The target is a bacterial PPC domain-containing protein.

Target sequence: MKDFKKFKNFYILKISRGEKINETIANFCKKEAKKGGFFIGIGAVENATLAHYKVANKKYSEKKIRKPLELTNLTGNVCFSGKEIIVHSHATLADSNLKTIAGHLVEAKVSGACEIIFIPFNQKIEKVYDKITGLKLMKF

Starting nanobody, numbered sequentially along the chain: EVQLQASGGGLVQAGGSLRLSCAASRSLSSFNSMGWYRQAPGKQRELVASITRDGTTNYPDSVKGRFAISRDNAENTVYLQMNSLKPEDTAVYYCNTLLLNTIVFWGQGTQVTVSS

In silico complex, binder last:
């Protein structure tokens, strides 16, 4: 991932057609030695996988959508669990009839472009296991 | 949805070796990371080894050089090779996984007892 511009307090990232969204954000953070951050983006994707997690019974579901979709909103954060980088994002997607589907973004491939504002943290935020939810959550 | 089956515990003399296995009900490539933890009586559960999807491993100083985590993607199994075992390694050992960058699944524990 080399297609970004640094501003005083944030970056603009451009994820090229054919690249995977969460993977490219993770690689940007690794290569540019970022301590994590928050991001919002828009674009066009295909082969998106969305998920939903039910905290009450700790069950999850996934849905893969192969067709091209508008990425009308991408929101997420990058944190750490020890040395492991964790990209956590949610997406809202729209089809050619403007019907929407949203959820936890497992991954998607960029079909047109994906443009992201990335606001870096100045210190790492750790995510740790929470037994009540069954999730790795931010610890302060 | 994710089932983890840990095995390979037992009784071993100090200085000995054991290999723990953790069989997963789905492809290991679907997890962001996998790990081994241990819990001695009256103590909190602590990490002893982890491996990320890209193969990066991590160990605390108490086991570094003695324990090695590995995986076999064909068998959907994660291993913990434990060498030069000490009585303080006595604990219940658990494996876990991270899925979807946020969901943690645990296996049941397997007892490791190291006698002097």
């Amino acid at each position: 991932m080399k297609d970004f511009k640094k501003f005083k307090n944030f970056y603009i990232l451009k994820i090229s057609r054919g690249e995977k969204i969460n993977e490219t954000i993770a690689n940007f953070c690794k290569k540019e030695a970022k301590k994590g951050g928050f991001f919002i983006g828009i674009g066009a994707v295909e082969n998106a996988t969305l998920a939903h997690y039910k905290v009450a019974n700790k069950k999850y579901s996934e849905k893969k959508i192969r067709k091209p979709l508008e990425l009308t909103n991408l929101t997420g954060n990058v944190c750490f669990s020890g040395k492991e980088i964790i990209v956590h994002s949610h997406a809202t997607l729209a089809d050619s009839n403007l019907k929407t589907i949203a959820g936890h973004l497992v991954e998607a491939k960029v079909s047109g472009a994906c443009e992201i504002i990335f606001i870096p943290f100045n210190q790492k935020i750790e995510k740790v296991y929470d037994k009540i939810t069954g999730l790795k959550l931010m610890k302060f | 949805e994710v089932q983890l089956q840990a095995s390979g515990g037992g009784l071993v003399q100090a200085g000995g070796s054991l290999r723990l296995s953790c069989a997963a009900s789905r492809s290991l490539s679907s997890f962001n990371s996998m790990g081994w933890y241990r819990q001695a009586p009256g103590k909190q559960r602590e990490l002893v080894a982890s491996i990320t999807r890209d193969g990066t491993t991590n160990y605390p100083d108490s086991v570094k050089g003695r324990f090695a985590i590995s995986r076999d993607n064909a068998e959907n199994t994660v291993y913990l090779q434990m060498n030069s075992l000490k009585p303080e390694d006595t604990a219940v050992y658990y494996c876990n996984t991270l899925l979807l960058n946020t969901i943690v699944f645990w296996g049941q524990g397997t007892q490791v007892t190291v006698s002097s």

All structures and binding changes here are computed predictions, and none is confirmed by measurement.

## Position 100: arginine

The binder's Leu100, in CDR3, rests against the target's Ala51, Tyr60, His104 and Val106, and its backbone hydrogen bonds to His104. What does arginine in place of Leu100 do to the interaction?

Prediction: It loosens the interaction greatly, and the starting design remains the baseline. No reliable bound structure emerges, but a long, charged side chain probably suits this largely nonpolar patch poorly.

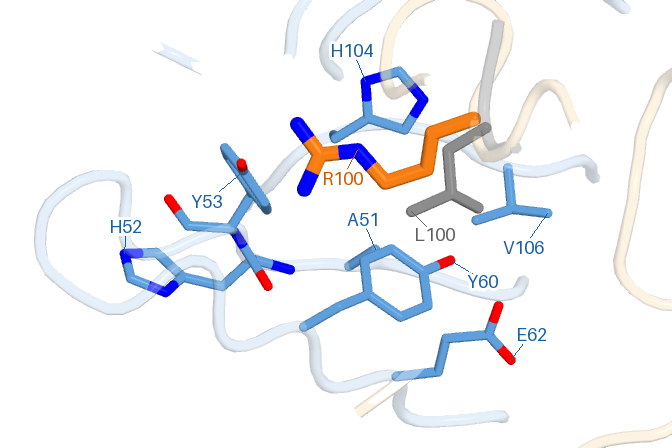
Arginine (orange) in place of Leu100 (gray), with target residues in blue, including Ala51, Tyr60, His104 and Val106. Each close-up shows one of several predicted models, with close polar atoms joined by dashes; the description keeps to bonds found in a majority of the models.

## Position 99: proline

Leu99 in CDR3 touches the target's Tyr60. Relative to the baseline, is the variant with proline in place of Leu99 a tighter or a looser binder?

Prediction: Much looser. Its placement on the target is uncertain. Proline restricts the backbone and lacks an amide hydrogen, so it may distort the loop.

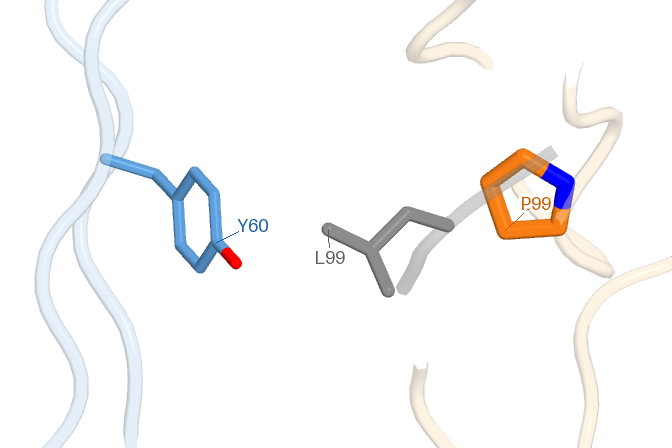
Proline in place of Leu99, overlaid on the baseline's pose beside target Tyr60.

## Position 32: tyrosine

Asn32 in CDR1 only grazes the target's Glu84. Which direction does binding move with tyrosine in place of Asn32?

Prediction: Downward. The variant has no dependable modelled position, so contacts cannot explain the loss.

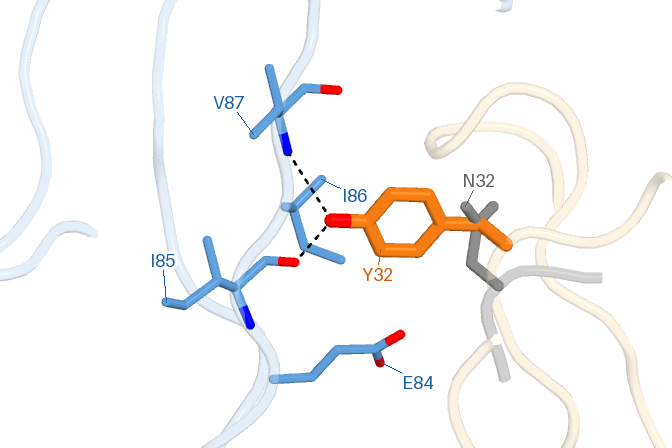
Tyrosine in place of Asn32, near target Glu84, Ile85, Ile86 and Val87.

## Position 32: lysine

The baseline still has Asn32 at the fringe of the target's Glu84. Does lysine in place of Asn32 make a better or a worse binder?

Prediction: A worse binder. Lysine could in principle pair with glutamate, but no trustworthy structure supports that here. Since tyrosine also loses ground, this position may prefer a compact side chain.

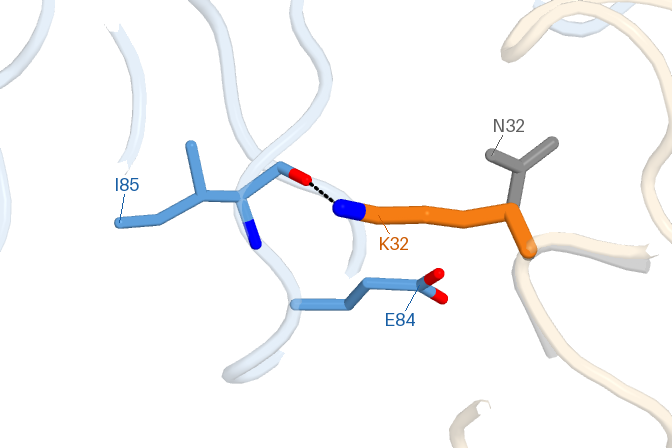
Lysine in place of Asn32, near target Glu84 and Ile85.

## Position 58: lysine

Asn58 in CDR2 makes faint contact with the target's Lys83. What does lysine in place of Asn58 do to the interaction?

Prediction: It loosens the interaction sharply. Repulsion between the two lysines is plausible, although the bound arrangement is too uncertain to show it.

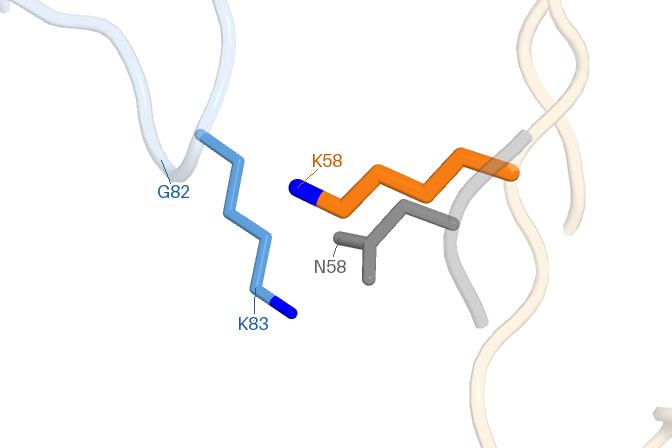
Lysine in place of Asn58, near target Gly82 and Lys83.

## Positions 52 and 102: leucines

Thr52 in CDR2 lies against the target's Glu84. Thr102 in CDR3 touches the target's Leu135 and hydrogen bonds to the backbone of Lys136 through both its own backbone and its hydroxyl. Is the variant with leucine in place of both Thr52 and Thr102 tighter or looser than the baseline?

Prediction: Tighter, and both replacements enter the baseline. Leu52 still meets target Glu84. Leu102 gives up the hydroxyl's bond, keeps the other contacts and adds target His104. Elsewhere, the binder's Asp54 loses its salt bridge to target Lys30, while its Leu100 and Asn101 stop packing against target His104 and Val87, respectively. Extra nonpolar burial may outweigh these losses, but neither replacement can be credited alone.

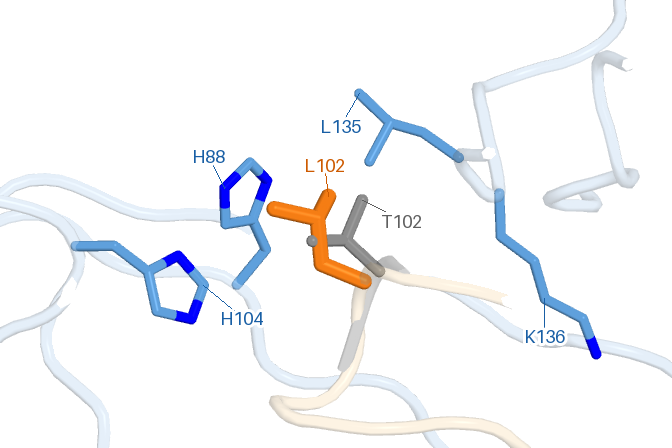
Leucine in place of Thr102, with target His88, His104, Leu135 and Lys136.

## Position 102: asparagine

The binder's Leu102 now nestles against the target's His104 and Leu135 and shares a backbone hydrogen bond with Lys136. Which way does binding move with asparagine in place of Leu102?

Prediction: Downward. The backbone bond survives, but both packing contacts disappear, and the binder's Ile103 leaves target Tyr60. The binder's Leu100 and Asn101 regain their packing against target His104 and Val87, apparently too little to offset the loss of a hydrophobic side chain.

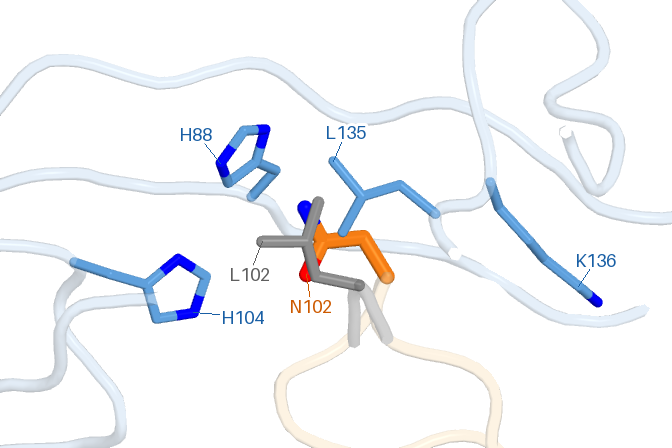
Asparagine in place of Leu102, with target His88, His104, Leu135 and Lys136.

## Position 102: serine

The baseline retains Leu102 against the target's His104 and Leu135. Does serine in place of Leu102 give a better or a worse binder?

Prediction: A worse binder. Serine keeps only the backbone bond to target Lys136, though the binder's Leu100 gains contact with target Ala51. Both polar replacements suggest that position 102 needs nonpolar bulk as well as backbone pairing.

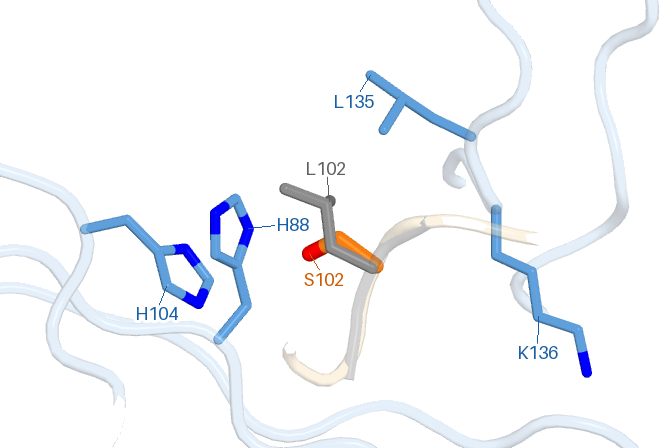
Serine in place of Leu102, with target His88, His104, Leu135 and Lys136.

## Position 98: phenylalanine

In the baseline, Leu98 of CDR3 leans on the target's Lys136. What does phenylalanine in place of Leu98 do to the interaction?

Prediction: It tightens the interaction and is carried forward. The ring reaches the target's Glu84 and Ile86 as well as Lys136, and the binder's Asn101 settles against target Ile86 and Val87. The broader side chain probably fills space that leucine leaves open.

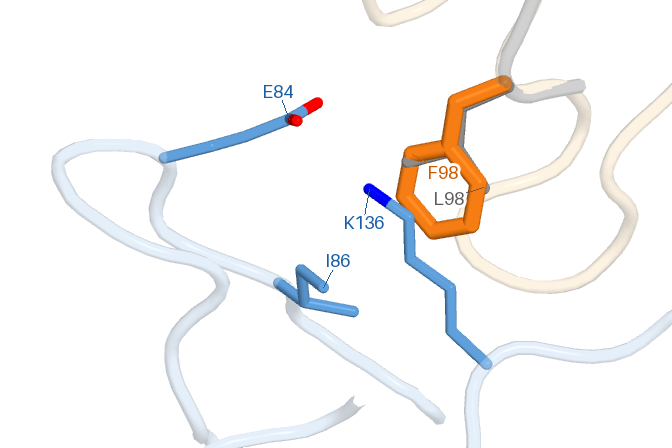
Phenylalanine in place of Leu98, with target Glu84, Ile86 and Lys136.

## Position 58: glycine

The binder's Asn58 now touches the target's Lys83 and hydrogen bonds to it. Is the variant with glycine in place of Asn58 tighter or looser than the baseline?

Prediction: Neither; expected affinity is about the same, and Asn58 stays. Glycine scarcely reaches target Lys83, so the hydrogen bond seems to be worth little. The earlier penalty for lysine therefore probably comes from what it adds, such as positive charge.

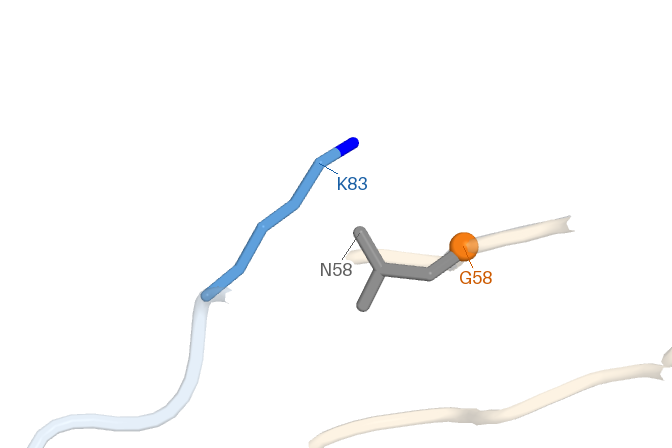
Glycine in place of Asn58, beside target Lys83.

## Position 103: leucine

Ile103 in CDR3 contacts the target's Tyr53, Tyr60 and Leu135. Which direction does binding move with leucine in place of Ile103?

Prediction: Nowhere; it stays roughly flat, and the baseline keeps Ile103. Leucine holds both target tyrosines but loses Leu135. Matching size and hydrophobicity may matter more here than where the side chain branches.

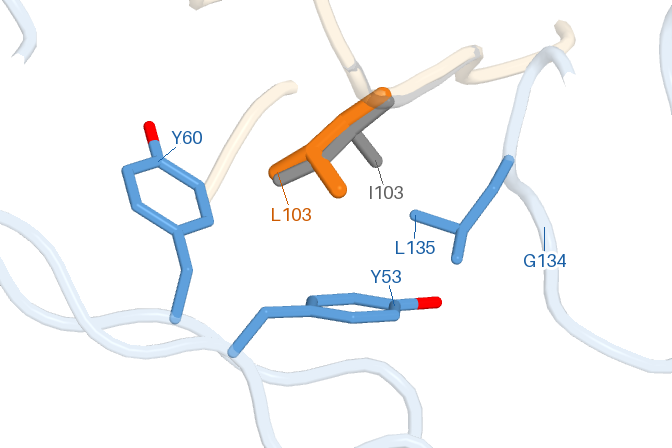
Leucine in place of Ile103, with target Tyr53, Tyr60, Gly134 and Leu135.

## Position 100: phenylalanine

The binder's Leu100 currently touches the target's Tyr60 and Val106, with its backbone bonded to His104. Does phenylalanine in place of Leu100 make a better or a worse binder?

Prediction: A better binder, which becomes the baseline. Phenylalanine preserves those contacts and adds target Ala51 and Glu62. A flat, uncharged ring likely covers this patch more fully, without the cost of burying a charge like arginine's.

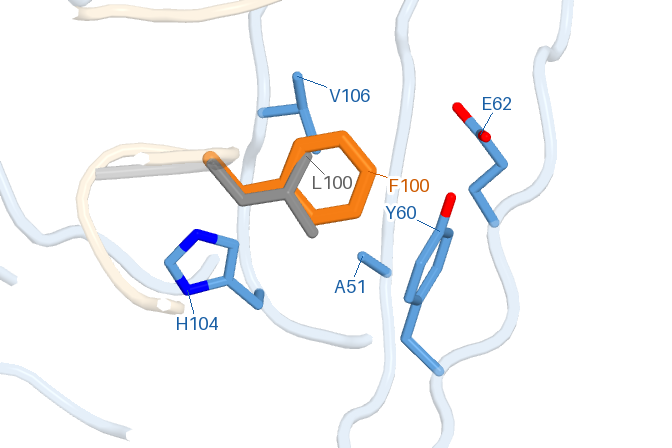
Phenylalanine in place of Leu100, with target Ala51, Tyr60, Glu62, His104 and Val106.

## Position 30: arginine

Ser30 in CDR1 has no consistent contact with the target. What does arginine in place of Ser30 do to the interaction?

Prediction: Nothing notable; the interaction holds, and Ser30 stays. The arginine forms a salt bridge with target Glu62, but the binder's Arg26 loses its own bridge to that residue. One charge pair appears simply to displace another.

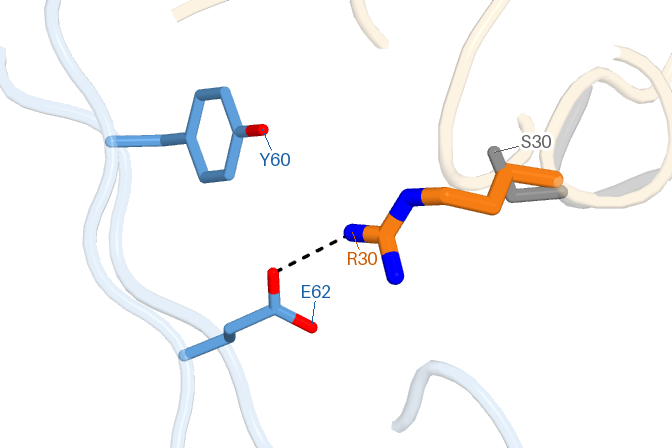
Arginine in place of Ser30, with target Tyr60 and Glu62.

## Positions 32 and 100: histidine and tyrosine

The binder's Asn32 brushes target Glu84, while its Phe100 covers target Ala51, Tyr60, Glu62 and Val106 and bonds to His104 through its backbone. With histidine in place of Asn32 and tyrosine in place of Phe100, is the variant tighter or looser than the baseline?

Prediction: Far looser, and neither replacement is kept. Histidine still only skims target Glu84. Tyrosine trades packing against target Glu62 for a hydrogen bond and retains the other contacts, so the contacts do not explain the drop. Burying a hydroxyl may be costly, or position 32 may again resist a larger residue; the two effects cannot be separated.

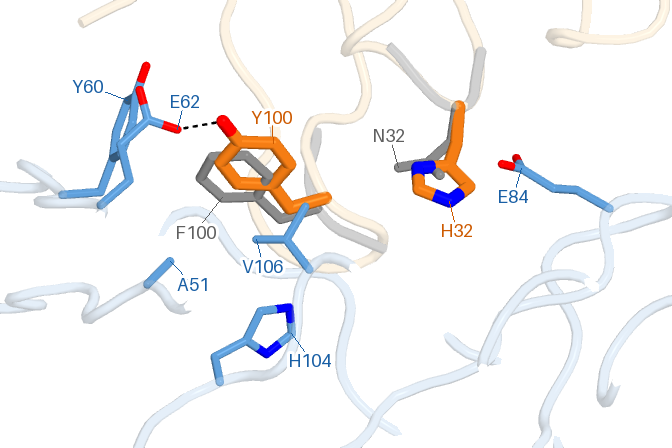
Histidine in place of Asn32 and tyrosine in place of Phe100, with target residues including Tyr60, Glu62 and Glu84.

## Position 52: lysine

The binder's Leu52 sits against the target's Glu84. Which way does binding move with lysine in place of Leu52?

Prediction: Downward, so Leu52 stays. Lysine keeps that contact and hydrogen bonds to the backbone of target Lys83. However, the salt bridge from the binder's Asp54 to target Lys30, present again in the baseline, is lost. Another positive charge near these target lysines may upset the local pairing.

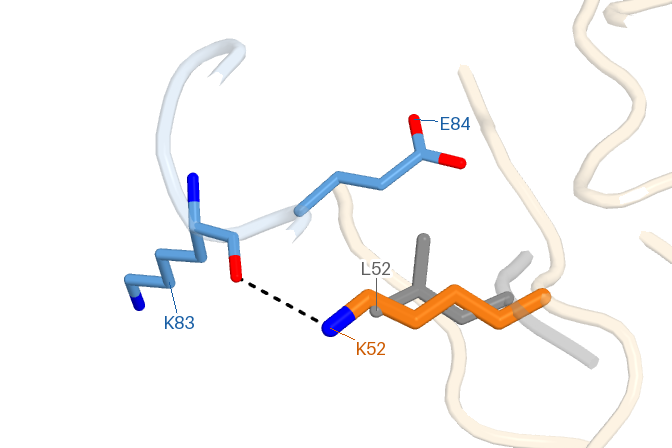
Lysine in place of Leu52, with target Lys83 and Glu84.

## Position 98: glutamine

The binder's Phe98 spans the target's Glu84, Ile86 and Lys136. Does glutamine in place of Phe98 give a better or a worse binder?

Prediction: A much worse binder. Glutamine hydrogen bonds to target Glu84 and still touches Lys136, but no longer packs against Ile86. The binder's Asn101 also loses target Ile86, and its Leu102 loses target His88. One polar bond seems a poor exchange for a ring that may support the surrounding loop's packing.

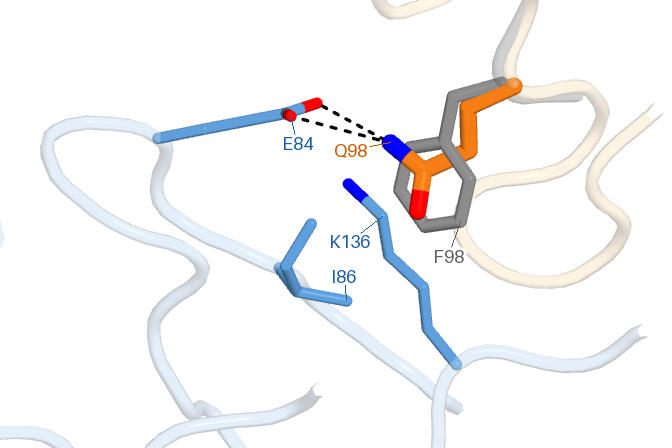
Glutamine in place of Phe98, with target Glu84, Ile86 and Lys136.

## What the predictions favor

The best design carries leucine in place of Thr52 and Thr102, and phenylalanine in place of Leu98 and Leu100. It is predicted to bind far better than the starting nanobody, with a confidently modelled interface.

Final sequence: EVQLQASGGGLVQAGGSLRLSCAASRSLSSFNSMGWYRQAPGKQRELVASILRDGTTNYPDSVKGRFAISRDNAENTVYLQMNSLKPEDTAVYYCNTFLFNLIVFWGQGTQVTVSS

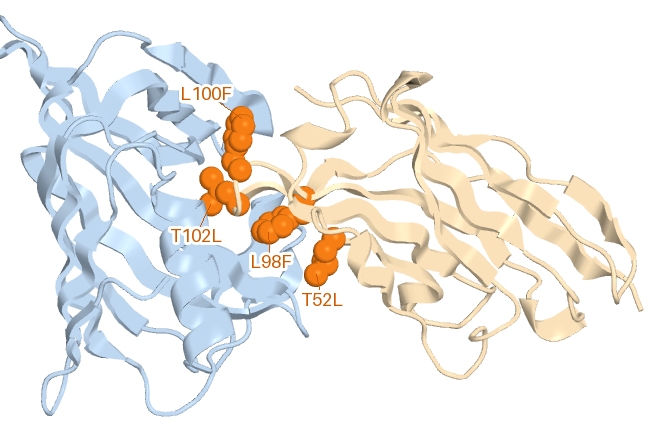
The final complex, with the target pale blue, the binder pale orange and the replaced side chains as orange spheres.

CDR3 carries most of the modelled interface. The predictions favor phenylalanine at binder position 98, against target Ile86 and Lys136, and at 100, against target Ala51, Tyr60 and Val106. They favor leucine at 102, beside target His88, His104 and Leu135, and accept isoleucine or leucine at 103. Backbone hydrogen bonds tie binder positions 100, 102 and 104 to target His104, Lys136 and Gly134, respectively. The binder's Arg26, Leu99 and Phe105 gather around target Tyr60, its Val104 and Trp106 meet target Tyr129, and its Ser33 and Leu52 meet target Glu84.

In the binder, the predictions argue against proline at 99, arginine at 100, polar side chains at 98 or 102, lysine at 52 or 58, tyrosine or lysine at 32, and histidine at 32 combined with tyrosine at 100. Variants that add a hydrogen bond or salt bridge bring no predicted gain here, while fuller nonpolar packing around intact backbone bonds is favored.